The target is a DUF2087 domain-containing protein from Streptomycetaceae.

Target sequence: MTTIPRRRARLEQLLTHLAETLFERDRPYTEREVNEALLTVHEDCSALRRHLVDGGLLVRPRDGSSYRRVR

Starting nanobody, numbered sequentially along its chain: EVQLLESGGGEVQPGGSLRLSCAASGFTVSEATMSWYRQAPGKQREWVSVINLGGSTIYAESVKGRFTISRDNAKNTLYLQMSSLRAEDTAVYYCTSILKGYGRAYDLLPYWGQGTLVTVKP

This is the structural model for those sequences.
């Protein structure tokens, strides 16, 4: 019986790799700056940005003013 | 299809220099985000340096000023020039690439070489 949960592990590994290669830790980034960095690796920068936030690698304050890499 | 082949590792004295090479095939190095990682025995793999599509470079703090990442588009090869080597630089060094992806974001797949061993003798 084949399972799909391994795709989530691959996504987490990918997202960690992207955070390490594209963003300096604890530096503020505008959404445009985040999108521009993500566009160098994938056309759907919004999906990657959402995944990075959902995975806790980037944080966006409630007011939405900036993104910050935290891990 | 996509292959990354590292070379240039070896034994050096502290303070010595080595140049690592990563020969790429199946894609053009100037059209990818190219990185070096390293893994010392018993430690987690750590990021060392990146050169992006536009040619800008970033370095881990531990290697800044001692290592230089570069690429030669004619040879389709990524380099890591290492100088002022220290015992803590002993590790297997890996070349990685991320080609710009289309379609689903989670189908994006980084590529990894097999690694080349650098040993800095005490």
């Amino acid at each position: 019986m084949t399972t799909i949960p391994r795709r989530r592990a691959r996504l987490e590994q990918l997202l960690t790799h992207l955070a390490e290669t594209l963003f300096e830790r604890d530096r503020p980034y505008t959404e445009r700056e985040v999108n521009e960095a993500l566009l160098t690796v994938h056309e759907d920068c919004s999906a990657l940005r959402r995944h990075l936030v959902d995975g806790g690698l980037l944080v966006r304050p409630r007011d939405g003013s900036s993104y910050r890499r935290v891990r | 299809e996509v292959q990354l082949l590292e070379s240039g590792g070896g034994e050096v004295q502290p303070g010595g220099s080595l140049r690592l090479s990563c020969a790429a095939s199946g894609f053009t190095v100037s059209e990818a985000t190219m990185s070096w990682y390293r893994q010392a025995p018993g430690k987690q793999r750590e990021w060392v340096s990146v050169i992006n599509l536009g040619g800008s470079t970033i370095y881990a703090e531990s290697v800044k000023g001692r290592f230089t990442i570069s690429r030669d588009n004619a040879k389709n090869t990524l380099y890591l020039q290492m100088s002022s080597l220290r015992a803590e630089d002993t590790a297997v060094y890996y070349c990685t690439s991320i080609l710009k992806g289309y379609g689903r974001a989670y189908d994006l797949l980084p590529y990894w070489g097999q690694g080349t061993l650098v040993t800095v003798k005490p």

All structures and binding effects here are computed predictions, not measurements.

What does G103Y do in the binder's CDR3?

Predicted binding is reduced. The backbone of G103 hydrogen-bonds to target H42 and E43, whereas the tyrosine mutant cannot be placed reliably on the target. The loop may need glycine's small size or flexibility to come this close.

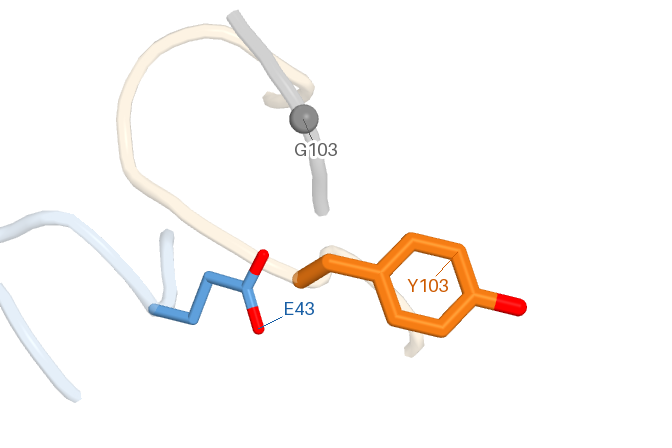
G103Y is laid onto the parent's pose beside target E43, with the old residue in gray, the new one in orange and the target in blue. The close-ups each come from a single predicted structure, whose polar contacts are dashed; a bond that most other predictions lack is treated as absent in the text.

How does G101E, in the same loop, fare?

Computed binding goes down. G101 makes backbone-to-backbone hydrogen bonds with target V41 and E43, and no convincing complex emerges with glutamate. An acidic side chain could crowd that pairing or be repelled by target E43.

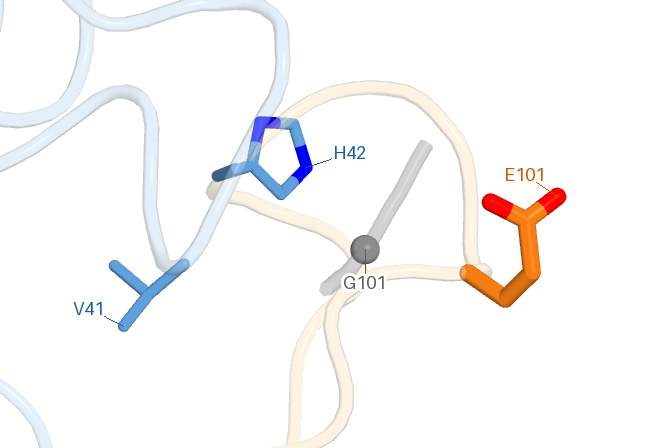
G101E is overlaid on the parent's pose, with target V41 and H42.

What happens with R104Q in CDR3?

Predicted binding is essentially unchanged. R104 hydrogen-bonds to target H42 through its backbone, while glutamine only grazes that histidine, and binder G103 loses its bond to target E43. Neither these bonds nor the arginine's charge seems decisive, and the parent keeps R104.

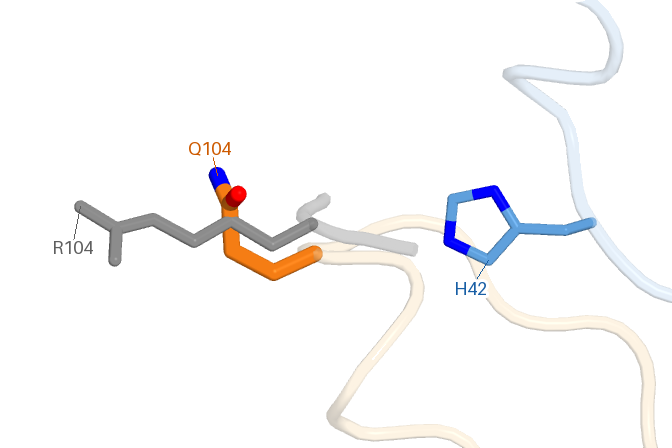
R104Q is shown with target H42.

What about T96H, at the base of CDR3?

This is a predicted loss. T96 rests against target H17, as do binder Y37, I98, P110 and W112. The mutant's placement is uncertain, perhaps because a histidine ring is too large for such a crowded spot.

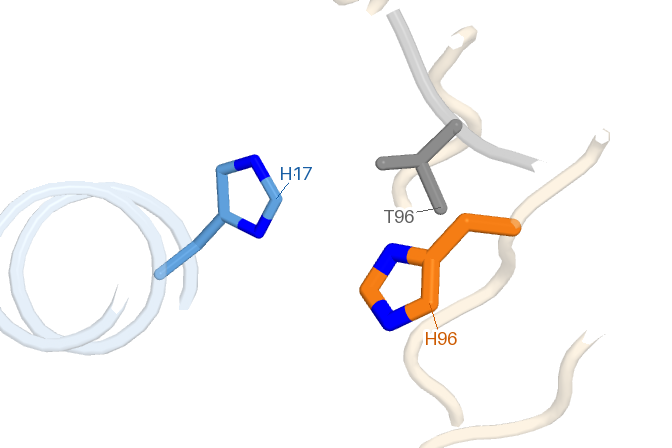
T96H appears beside target H17.

How does N52K in CDR2 affect the design?

Predicted binding is improved, and this mutant becomes the parent. N52 has no consistent contact with the target, but lysine lies against target L22 and hydrogen-bonds to its backbone. Its length probably helps, supplying both a hydrocarbon stem for packing and an amine that can reach a carbonyl.

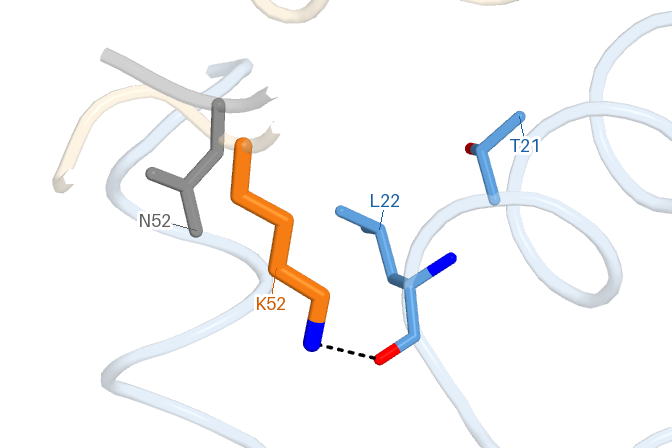
N52K is shown with target T21 and L22.

What follows from V50L, also in CDR2?

Computed binding falls sharply. V50 sits against target T21, and with leucine no dependable binding arrangement is found. Both residues are hydrophobic, so the likely problem is leucine's extra length and different branching.

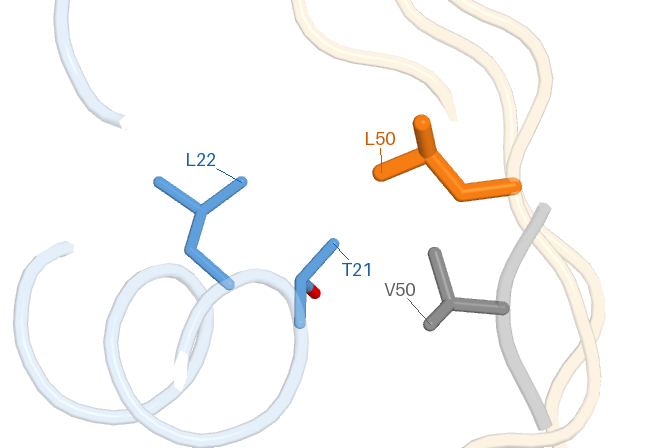
Target T21 and L22 are drawn around V50L.

What is the effect of D107Y in CDR3?

The predicted loss is large. D107 has no lasting contact with the target, yet the mutant cannot be positioned with confidence, so the contacts do not explain the result. The aspartate might support the loop's shape, or tyrosine might simply not fit.

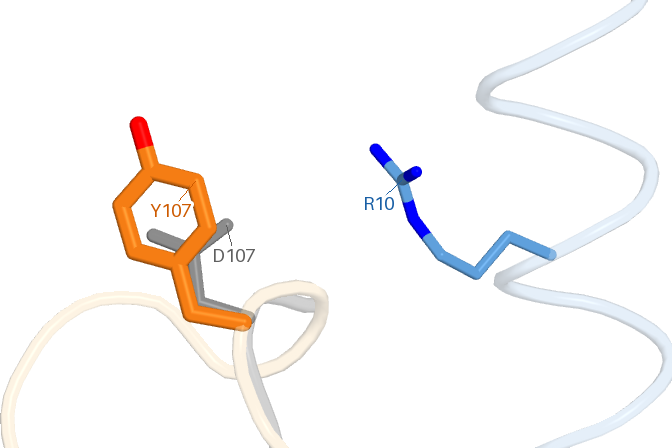
D107Y is shown with target R10.

How does K100R in CDR3 compare with the parent?

Predicted binding is reduced. Both residues hydrogen-bond to the backbone of target L39 and touch V41, but arginine trades contact with target H42 for T40 and E43. Since the charge is the same, lysine's slimmer shape may suit the site better.

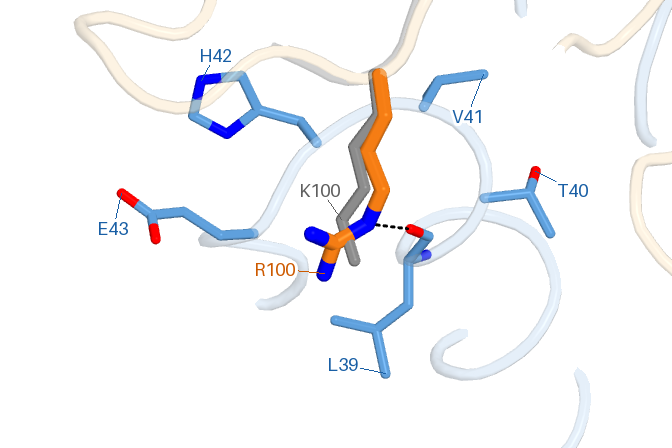
K100R appears with target L39, T40, V41, H42 and E43.

What comes of Y102H in CDR3?

Computed binding goes down. Histidine keeps tyrosine's packing against target E43 and even adds a hydrogen bond to it. The contacts offer no clear reason for the loss, a reminder that an added hydrogen bond does not guarantee a better design.

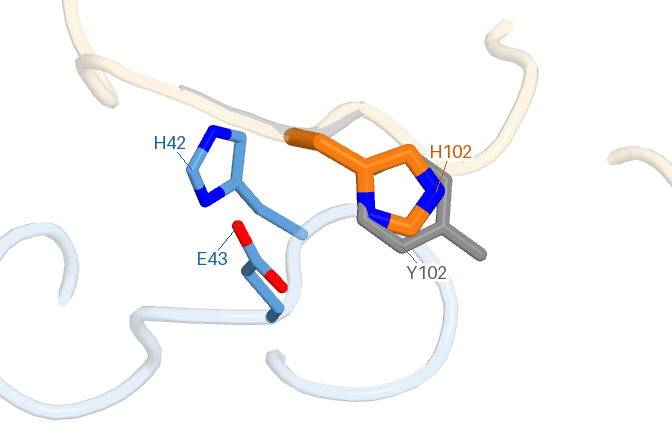
Y102H is shown beside target H42 and E43.

What does L53F do in CDR2?

It brings a predicted loss. Leucine and phenylalanine both lean on target T40, so the larger ring finds no new partner. The contacts leave the difference unexplained, though a flat, rigid ring may fit less comfortably.

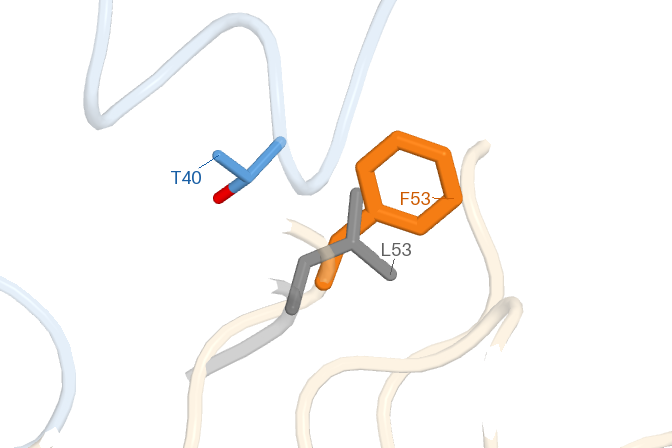
L53F is drawn with target T40.

And L53S, at the same position?

Predicted binding is again reduced. Serine only brushes target T40, giving up most of leucine's packing. Together with L53F, this suggests that a medium-sized aliphatic side chain suits the position, and L53 stays.

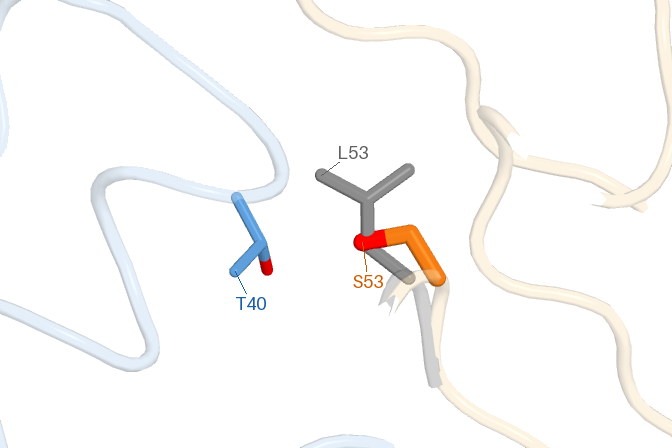
L53S appears next to target T40.

How does the design respond to P110Y in CDR3?

Computed binding drops. P110 nestles against L14 and H17 on a target helix, while the mutant has no well-defined placement. Tyrosine adds bulk and removes proline's backbone restraint, either of which could disturb the fit.

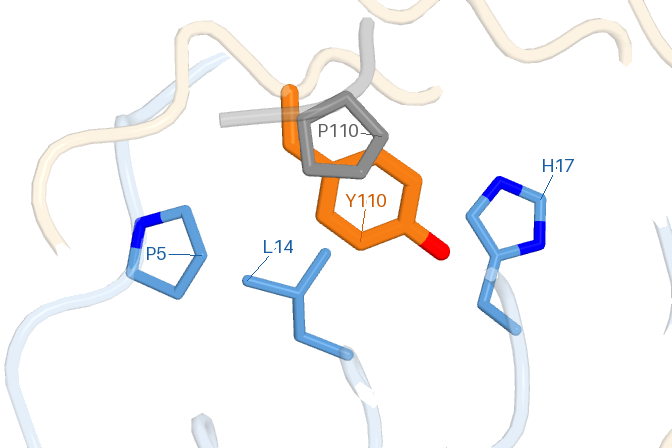
P110Y is shown with target P5, L14 and H17.

What happens when Y102F removes a hydroxyl from CDR3?

The result is a predicted loss. Phenylalanine lies against target E43 just as tyrosine does, so no lost contact accounts for it. A wholly nonpolar ring may be a poorer neighbor for a carboxylate.

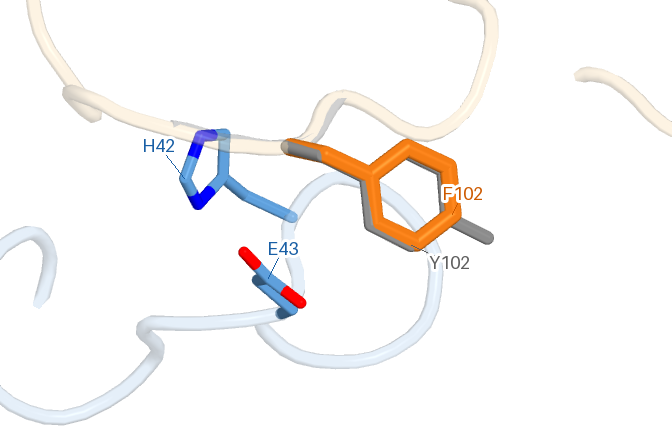
Target H42 and E43 are drawn beside Y102F.

What about K100P in CDR3?

Predicted binding is reduced. K100 bonds to the backbone of target L39 and packs against V41 and H42, but the proline mutant yields no trustworthy complex. Proline cannot donate that hydrogen bond, and it may also distort the backbone next to binder G101.

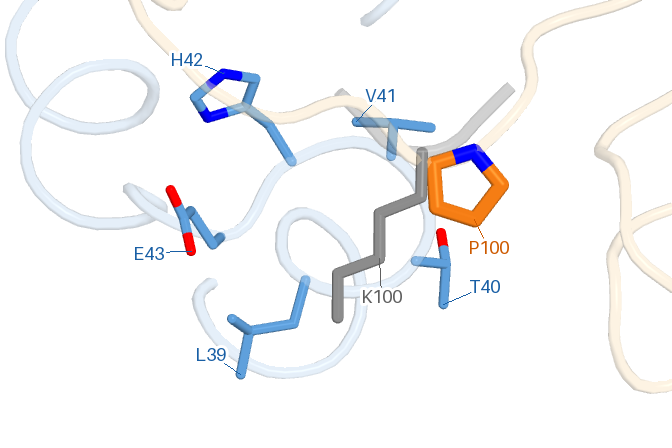
K100P is shown with target residues L39 through E43.

How does Y102K fare?

Computed binding goes up, and the mutation joins N52K in the parent. Lysine still packs against target E43, and its backbone now hydrogen-bonds to target H42. Elsewhere, binder T33 gains a hydrogen bond to target T40 and binder K64 a salt bridge with target E24, while binder Y37 loses its packing against target E20.

A positive charge near E43 could explain why lysine outdoes tyrosine, histidine and phenylalanine. No salt bridge is modelled there, however, and the shifts elsewhere may also contribute.

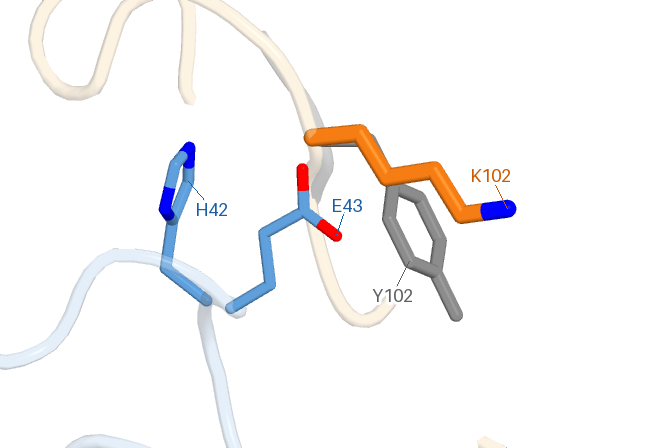
Y102K appears with target H42 and E43.

What is the effect of T33S in CDR1?

Predicted binding is greatly reduced. T33 hydrogen-bonds to the side chain and backbone of target T40 and rests against V41, whereas the serine mutant cannot be placed with any certainty. Serine keeps the hydroxyl, so threonine's methyl group probably matters, by filling space or by holding the hydroxyl in position.

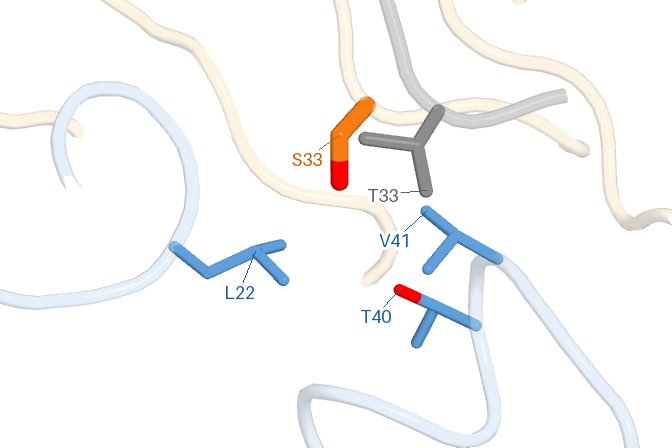
T33S is shown with target L22, T40 and V41.

What does Y106E do in CDR3?

It gives a predicted gain and is carried into the parent. Like tyrosine, glutamate touches target L11, but it also packs against target H51 and hydrogen-bonds to it. Binder L108 picks up contact with target L18 as well. A carboxylate is a good partner for histidine, and this pairing may seat the loop more snugly against the helices.

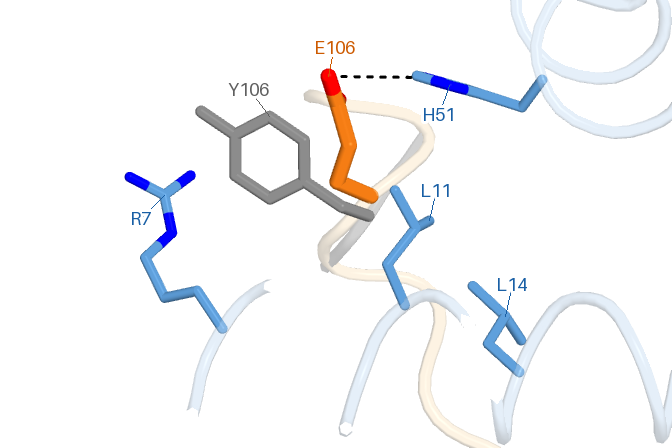
Y106E is drawn among target R7, L11, L14 and H51.

How does I58R in CDR2 compare?

Predicted binding is improved, making this mutant the parent. Isoleucine merely lies against target E24. Arginine forms a salt bridge with it, hydrogen-bonds to the backbone of target E20, T21 and F23, and packs against L22 and F23.

Carbonyls exposed at the end of a helix are natural partners for a guanidinium group. These gains apparently outweigh the nearby positive charge of target R69, along with the loss of binder K52's bond to target L22 and binder K64's salt bridge with target E24.

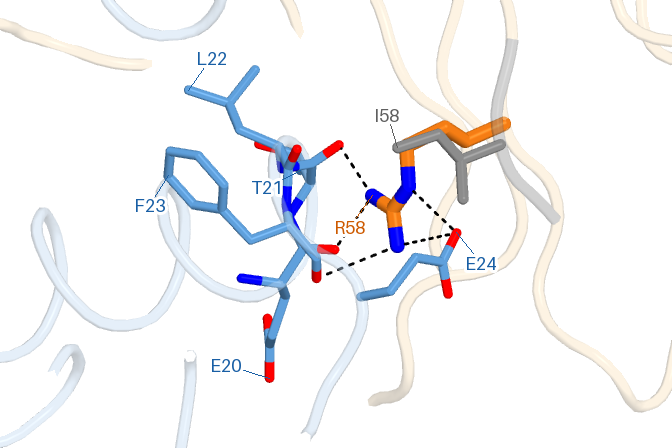
I58R is shown with target E20, T21, L22, F23 and E24.

What happens with R104S in CDR3?

Computed binding stays about level, and the parent is retained. In this background, arginine and serine alike only skim target H42, and the mutant adds contact between binder A105 and that histidine. As with R104Q, the side chain at this position seems to matter little.

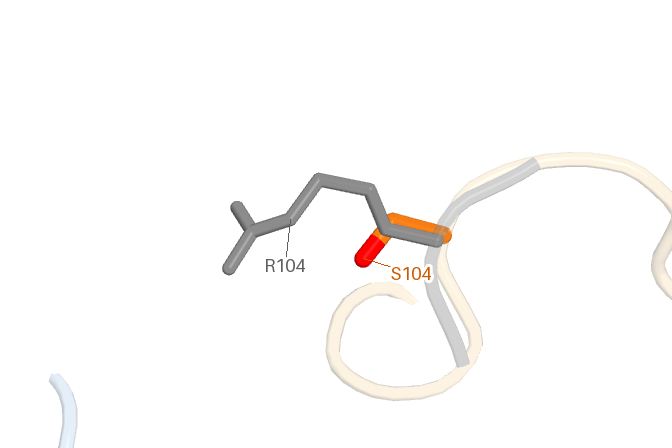
R104S is shown with no target residue near enough to draw.

Which design ranks highest overall?

It is the one carrying N52K, I58R, Y102K and Y106E. Its predicted binding is far better than that of the starting nanobody, and its interface is modelled with confidence.

Its sequence is: EVQLLESGGGEVQPGGSLRLSCAASGFTVSEATMSWYRQAPGKQREWVSVIKLGGSTRYAESVKGRFTISRDNAKNTLYLQMSSLRAEDTAVYYCTSILKGKGRAEDLLPYWGQGTLVTVKP

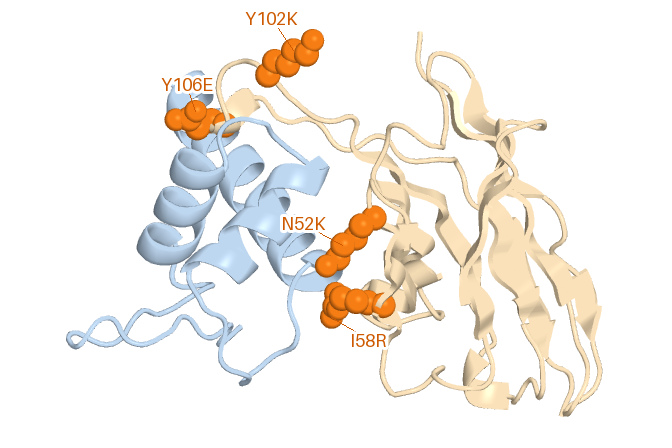
The whole final complex is shown with the target in pale blue, the binder in pale orange and the side chains that differ from the start as orange spheres.

What does this target want from a binder?

Around target L14, H17, E20 and T21, the predictions favor a close fit. Binder T96, I98 and P110 provide compact packing, framework aromatics Y37, W47 and W112 add to it, and Y37 also supplies hydrogen bonds. Where that helix ends, long, positively charged side chains do well: binder R58 engages the target backbone and E24, while binder K52 lies against target L22 and T40.

Along target L39 to E43, the predictions favor hydrogen bonds to the backbone, made by the binder's threonine at 33, lysine at 100 and glycine at 101. Leucine at 53, lysine at 102 and glycine at 103 are the preferred neighbors among those tried. Farther along CDR3, glutamate at 106 suits target H51, and nonpolar A105 and L108 cover target leucines. Binder position 104 tolerates smaller polar residues.

The predictions argue against added bulk at binder positions 50, 96, 101, 103, 107 and 110, against aromatic rings at 102, and against phenylalanine or serine at 53. Even conservative mutations call for care, since T33S, V50L and K100R all reduce predicted binding, the first two steeply.